The target was a bacterial STAS domain-containing protein. Its binding site lay on a pair of strands near the N terminus, the loop joining them and a neighboring stretch of helix and loop.

Target sequence: MPVTSTVSANGKDITIKITGRFDFAVQNEFRDCYHGIDPDDGASFTIDMNKASYMDSSALGMLLMMREHLGGNSANITISNSSADISNILTVANFQSLFKIA

Starting nanobody (VHH): QVQLQESGGGLVQPGSSLRLSCAASGFTFDWYNMHWVRQAPGKGPEWVSIILASGSAKNYATSVKGRFSISRDNPSKTLYLQMNSLRPEDSAVYYCARARDKGRSDPDDVDYDYRGQGTQVTVSS

The predicted pose of the binder on its target:
Amino acid sequence: MPVTSTVSANGKDITIKITGRFDFAVQNEFRDCYHGIDPDDGASFTIDMNKASYMDSSALGMLLMMREHLGGNSANITISNSSADISNILTVANFQSLFKIA
Amino acid sequence: QVQLQESGGGLVQPGSSLRLSCAASGFTFDWYNMHWVRQAPGKGPEWVSIILASGSAKNYATSVKGRFSISRDNPSKTLYLQMNSLRPEDSAVYYCARARDKGRSDPDDVDYDYRGQGTQVTVSS
Repeated sequence: MPVTSTVSANGKDITIKITGRFDFAVQNEFRDCYHGIDPDDGASFTIDMNKASYMDSSALGMLLMMREHLGGNSANITISNSSADISNILTVANFQSLFKIA
Repeated sequence: QVQLQESGGGLVQPGSSLRLSCAASGFTFDWYNMHWVRQAPGKGPEWVSIILASGSAKNYATSVKGRFSISRDNPSKTLYLQMNSLRPEDSAVYYCARARDKGRSDPDDVDYDYRGQGTQVTVSS
């Protein structure tokens, strides 16, 4: 189960957990975690990278597609628990200007 | 008219499994998050589980996590609760409930507008 998700009791706070490789192979599983959510519902998303071992440029694109679907600048997305290597990839891509990094 | 009809309850021994069903009609089922709620004799209602409209995310009360599994089949407009490793403390009337469409800010605050008549689950020692 490389991509799983949970939700708070009120239905508004969604956590997506990445286990192992975060690359194009999980594109459909990742999209299915958010694509059914109306951006006007005001849901918050946390992408928990605690068990992620790898991320590449395709995953950066998948994150950008998620952000655009959820309202661009109004999207409420946090990327958390990144390894040093993943955090460096995010920083080089300037993702801290687009996502909350925790 | 919104209708929710629970079934699948019964009298079982501790450690048994049961699967509850909830048949929904009178509304667009796949538009709504759904809950299971239970009420034991002499207690107030207790939230059990939520599933998002799409089925993409779920959550459970700590008292049932790891033992219960919520699911939905949107084409058949049916909500399910698989209950494993049942305990006497799980004895209650179980209700499916439709999440209110709008407007909660507190992540722990459960709000629903309709529920069914319930199905009785009794786990006897």

Nothing was measured in an assay: all structures and effects on binding were computed predictions. Residues are numbered sequentially along each chain, not by an antibody scheme.

In the starting nanobody, CDR2 lay along the target's Ser5 to Val7 strand, framework Trp47 rested on target Ala9, and CDR3 hydrogen-bonded to target Ala9 and Asn10. Each mutant was made from and compared with the best design so far, called the template.

## Mutant 1: position 107

Introducing Pro107 to Leu in CDR3 brought a decline in predicted binding. The proline's backbone had hydrogen-bonded with that of target Ala9 and Asn10, and the mutant could not be placed reliably. Proline's ring may have held the loop in shape for this pairing.

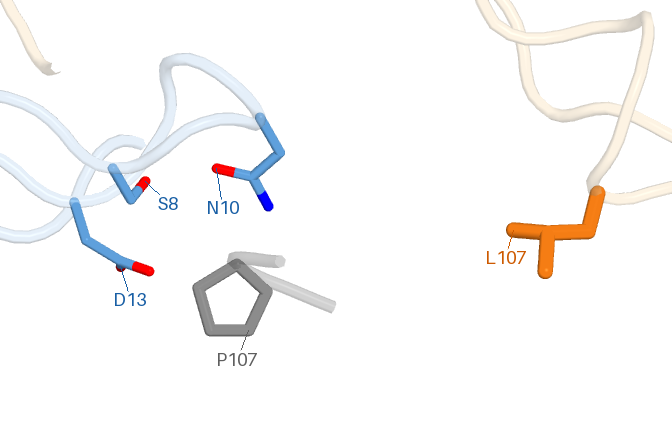
Pro107 to Leu overlaid on the template's pose, with the old side chain gray, the new one orange and target Ser8, Asn10 and Asp13 blue. Each close-up shows one of several predicted models, with close polar atoms joined by dashes; a bond that most other predictions lack is treated as absent in the text.

## Mutant 2: positions 50 and 57

With Ile50 to Leu and Ala57 to Ser in CDR2, predicted affinity sank far below the template's. Ile50 had rested against target Ala9, and Ala57 against target Ser5, Thr6 and Val7. No dependable pose emerged. Altered branching or added polarity could have spoiled the fit, but neither mutation was tested alone.

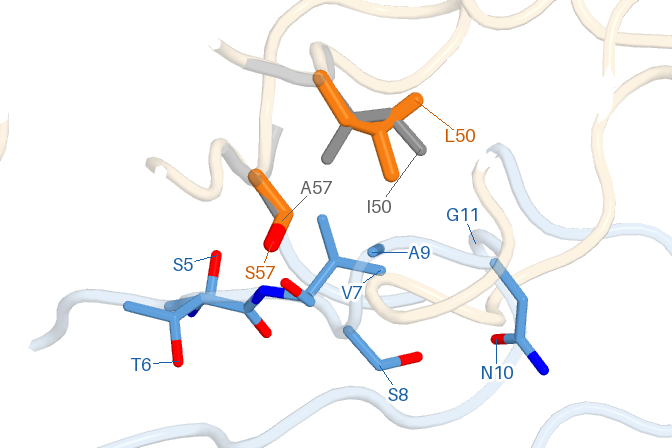
Ile50 to Leu and Ala57 to Ser on the template's pose, beside target Ser5 through Gly11.

## Mutant 3: positions 103 and 104

Against the template, Gly103 to Trp with Arg104 to Tyr was modelled as a worse binder. Both CDR3 residues had grazed target Lys12, and Arg104 also Asn10. The mutant's placement was uncertain, and such faint contacts did not explain the loss.

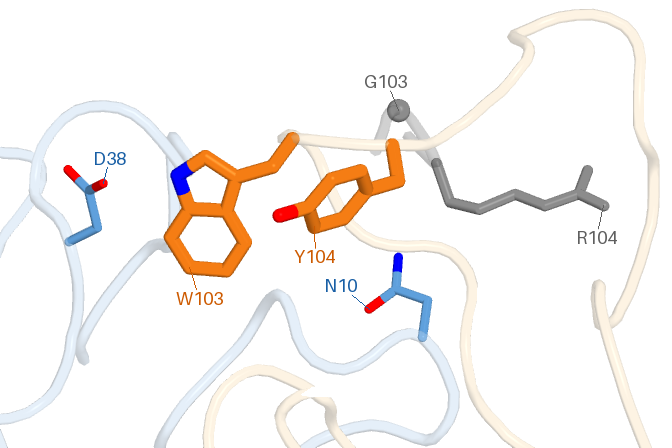
Gly103 to Trp and Arg104 to Tyr on the template's pose, with target Asn10 and Asp38.

## Mutant 4: position 54

Introducing Ser54 to Asn in CDR2 produced a steep decline in computed binding. The serine had made no lasting contact with the target and the mutant had no reliable pose, so the cause remained unclear.

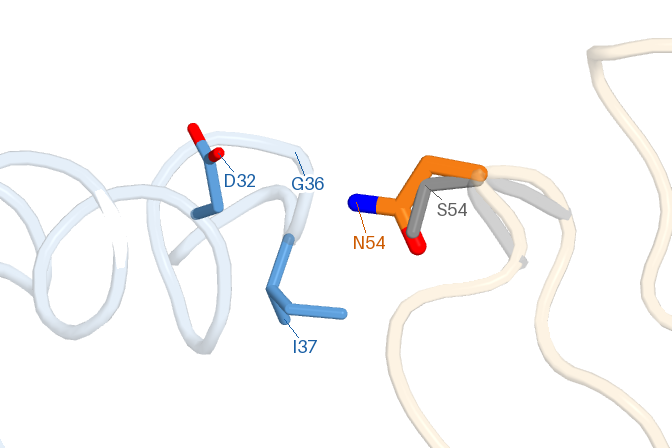
Ser54 to Asn on the template's pose, near target Asp32, Gly36 and Ile37.

## Mutant 5: position 107

The Pro107 to Tyr mutant's predicted affinity fell below the template's. Where proline had paired with the backbone of target Ala9 and Asn10, tyrosine gave no trustworthy complex. Aliphatic and aromatic replacements had now both lost ground, consistent with a need for proline's rigidity or compactness.

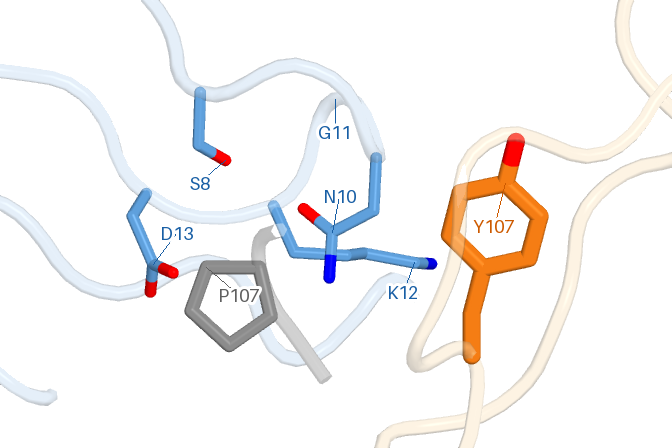
Pro107 to Tyr on the template's pose, with target Ser8 and Asn10 through Asp13.

## Mutant 6: positions 54 and 101

Relative to the template, Ser54 to Asn with Asp101 to Arg was predicted to bind better, and both mutations were carried forward. Neither original residue had engaged the target steadily. Asn54 now hydrogen-bonded to the backbone of target Asp32 and His35 and leaned on Ile37. In CDR3, Arg101 formed a salt bridge with target Asp38, while its backbone bonded to Lys12.

Only Arg101 separated this design from mutant 4. Replacing a negative charge with a positive one near an acidic patch may have settled the nanobody where the Asn54 amide could find partners, although Arg101 was not tested alone.

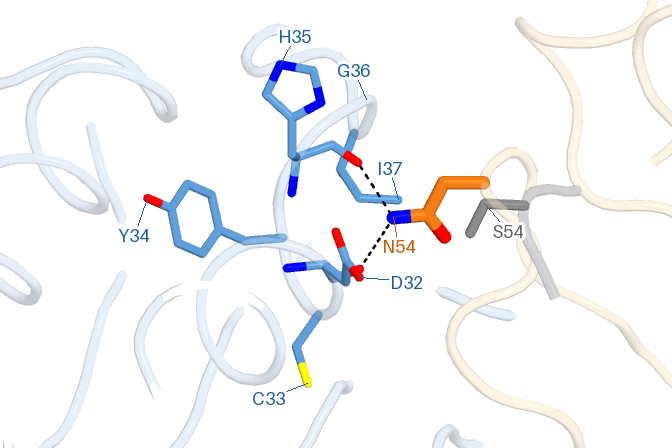
Ser54 to Asn beside target Asp32 through Ile37.

## Mutant 7: position 102

Introducing Lys102 to Gly in CDR3 gave a large improvement in predicted binding and a new template. Lysine had only brushed target Lys12, Asp40 and Asp41, whereas the glycine backbone hydrogen-bonded to Asp41. Binder Leu52 also gained packing against target Ile37, and binder Val110 against Ala9. Losing the side chain plausibly let the loop approach more closely, outweighing any attraction between lysine and the aspartates.

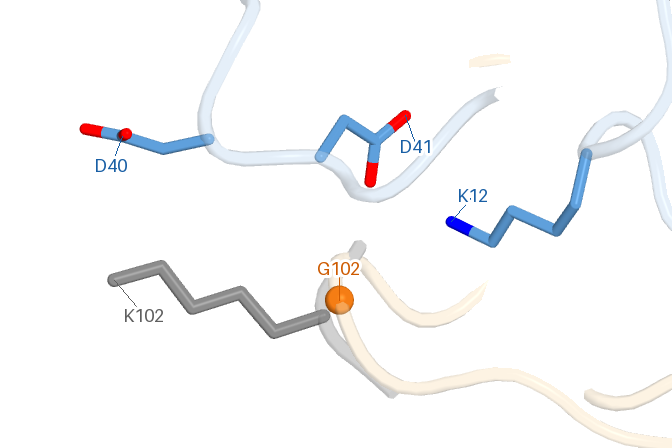
Lys102 to Gly with target Lys12, Asp40 and Asp41.

## Mutant 8: positions 33 and 102

With Asn33 to His in CDR1 and Gly102 to Ser, computed affinity dropped far below the template's. Asn33 had skimmed target Gly11 and Asp41, and histidine gained a hydrogen bond to Asp41. However, Ser102 lost the backbone bond to that residue, and binder Leu52, Asn54 and Arg101 lost packing against target Gly11, Ile37 and Asp38, respectively. Either mutation could have been responsible.

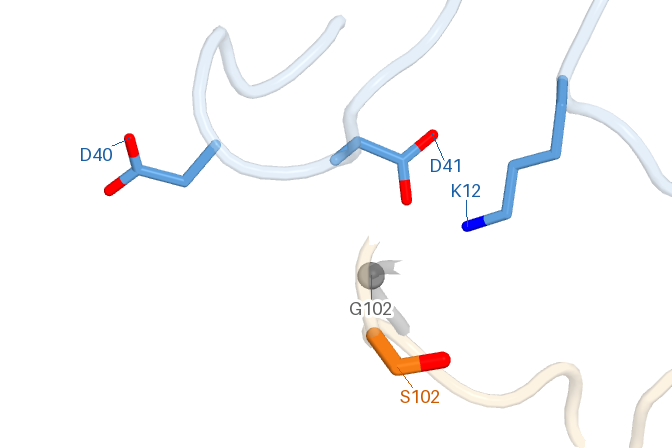
Gly102 to Ser with target Lys12, Asp40 and Asp41.

## Mutant 9: position 52

Compared with the template, Leu52 to Phe in CDR2 was modelled as binding far worse. Leucine had nestled among target Val7, Gly11, Ile14 and Ile37, a nonpolar patch spanning both parts of the site. The mutant had no convincing pose, perhaps because the rigid ring was too bulky.

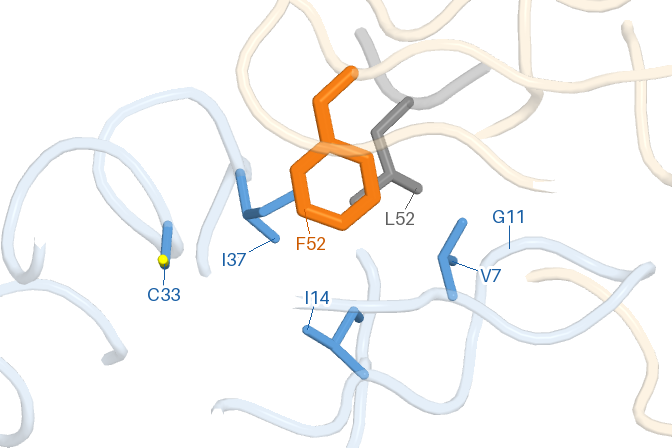
Leu52 to Phe among target Val7, Gly11, Ile14, Cys33 and Ile37.

## Mutant 10: position 52

Introducing Leu52 to Ser caused a sharp decline in predicted binding, again without a reliable pose. A small polar side chain presumably could not cover target Val7, Ile14 and Ile37 as leucine had. Together with phenylalanine, this suggested that both size and hydrophobicity mattered.

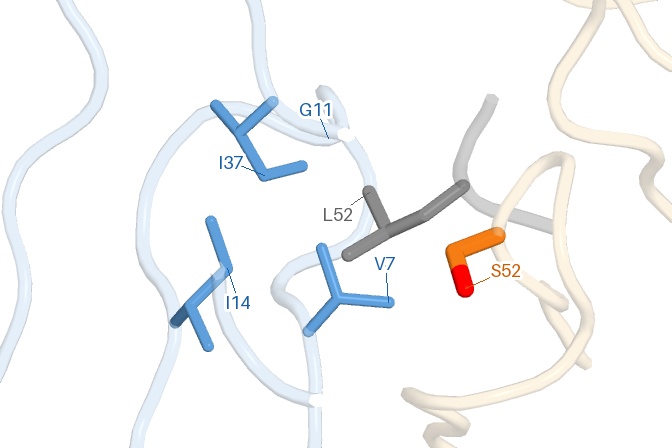
Leu52 to Ser among target Val7, Gly11, Ile14 and Ile37.

## Mutant 11: position 57

The Ala57 to Tyr mutant's affinity was expected to lie far below the template's. Alanine had fitted against target Ser5, Thr6 and Val7, and the mutant could not be positioned with confidence. The strand probably left room for a methyl group but not an aromatic ring.

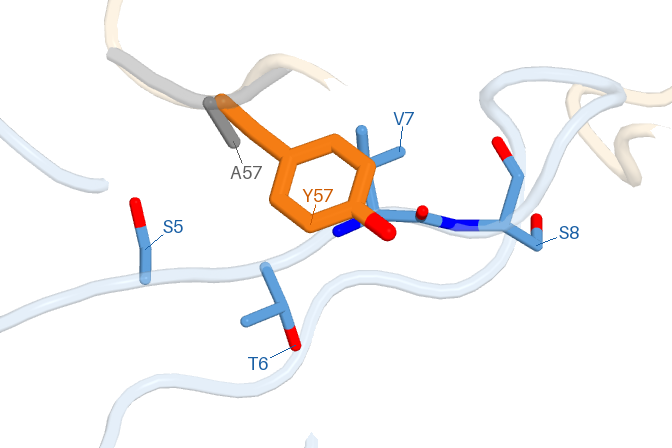
Ala57 to Tyr on the template's pose, along target Ser5 through Ser8.

## Mutant 12: position 103

Against the template, Gly103 to Ala was computed to bind better, and it was retained. The position stayed peripheral: glycine had grazed target Lys12 and Asp41, and alanine grazed Asp41 and Gly42. Elsewhere, binder Asn54 gained packing against target Gly36, and binder Arg104 against Lys12. The benefit may have been indirect, with alanine restricting a flexible loop.

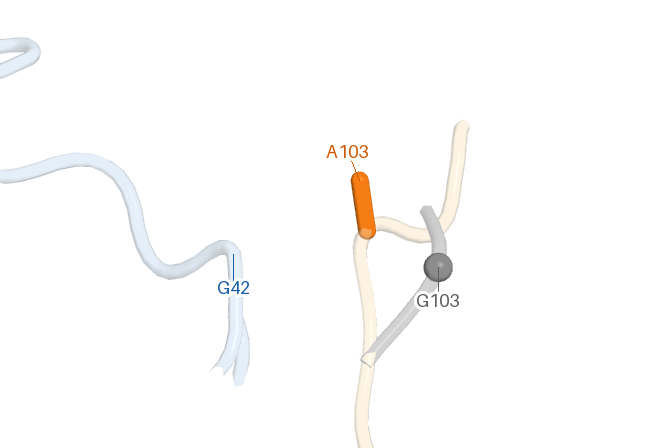
Gly103 to Ala near target Gly42.

## Mutant 13: position 54

Introducing Asn54 to Ser led to a large decline in modelled binding. Serine still touched target Gly36 but lost Ile37 and the bonds to the Asp32 and His35 backbone. Binder Ser56 also lost its hold on target Cys33, and Gly102 its backbone pairing with target Asp41. Serine seemed too short here, although mutant 4 showed that asparagine's advantage depended on the surrounding sequence.

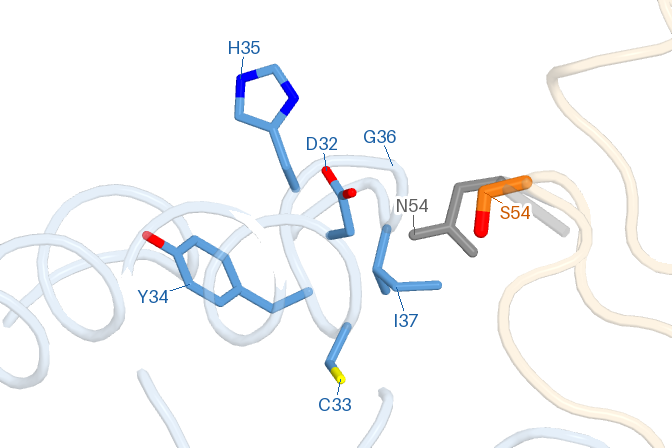
Asn54 to Ser beside target Asp32 through Ile37.

## Mutant 14: position 100

With Arg100 to His in CDR3, predicted affinity fell below the template's. Both residues hydrogen-bonded to target Lys12 through their own backbone, so the contacts did not account for the difference.

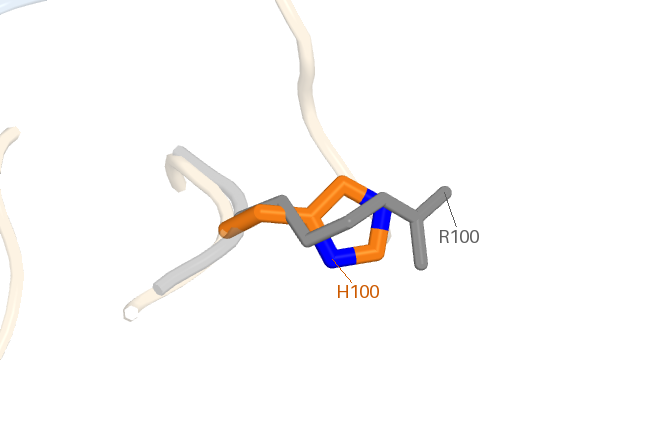
Arg100 to His, with no target residue close enough to be drawn.

## Mutant 15: position 59

Relative to the template, Asn59 to Asp in CDR2 was predicted to bind far worse. Asparagine had lain against target Val7 and hydrogen-bonded to its backbone, while the mutant yielded no dependable complex. Aspartate is similar in shape but charged and unable to donate a hydrogen bond, which probably suited the strand poorly.

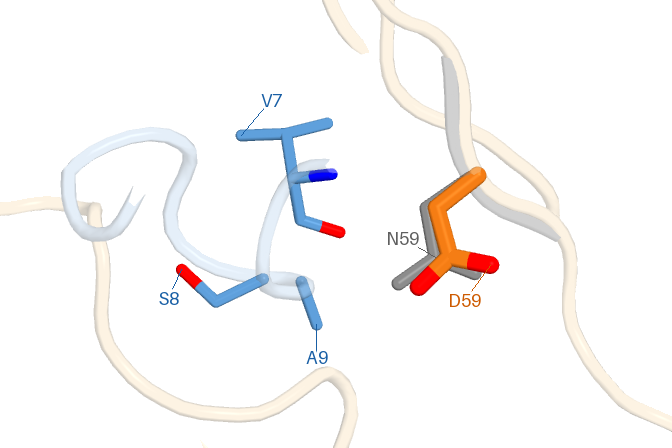
Asn59 to Asp on the template's pose, with target Val7, Ser8 and Ala9.

## Mutant 16: position 54

Introducing Asn54 to Trp brought a steep decline in computed binding. Tryptophan lay against target Gly36 and bonded to its backbone, but gave up Asp32, His35 and Ile37. Binder Leu52 also lost target Ile37, and Ser56 its bond to target Cys33, suggesting that the large ring displaced CDR2.

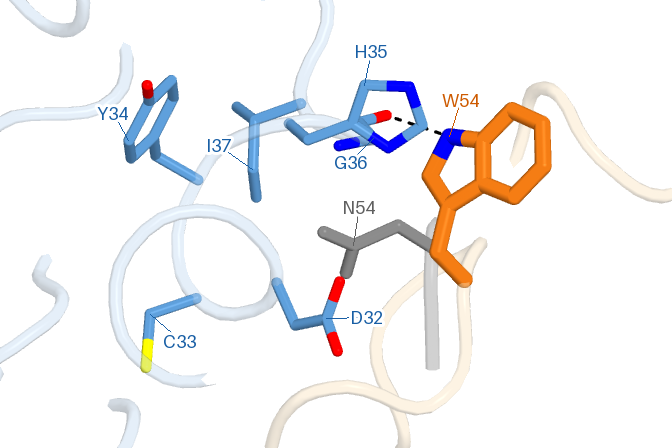
Asn54 to Trp beside target Asp32 through Ile37.

## Overall design and site preferences

Mutant 12 was the best design, carrying Ser54 to Asn, Asp101 to Arg, Lys102 to Gly and Gly103 to Ala. Its interface was modelled with confidence, and its predicted binding was far better than the starting nanobody's.

Final sequence: QVQLQESGGGLVQPGSSLRLSCAASGFTFDWYNMHWVRQAPGKGPEWVSIILANGSAKNYATSVKGRFSISRDNPSKTLYLQMNSLRPEDSAVYYCARARRGARSDPDDVDYDYRGQGTQVTVSS

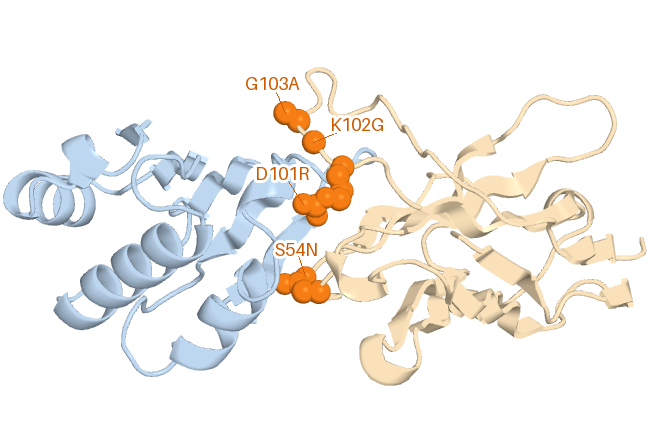
The final complex, with the target pale blue, the binder pale orange and side chains that differ from the start as orange spheres.

The predictions favored a binder that gripped both parts of the site, with many hydrogen bonds involving backbone. In CDR2, they favored a medium aliphatic Leu52 on the nonpolar patch, a small Ala57 against the strand and a neutral amide, Asn59, at target Val7. Asn54 suited the backbone of target Asp32 and His35, but only in designs that also carried the positive Arg101 opposite target Asp38.

In CDR3, they also favored Gly102 beside target Asp41, a small Ala103, Arg100 rather than histidine, and Pro107 against target Ala9 and Asn10. They argued against aromatic bulk at binder positions 52, 54 and 57, serine at 52, a negative charge at 59 and replacing the proline at 107.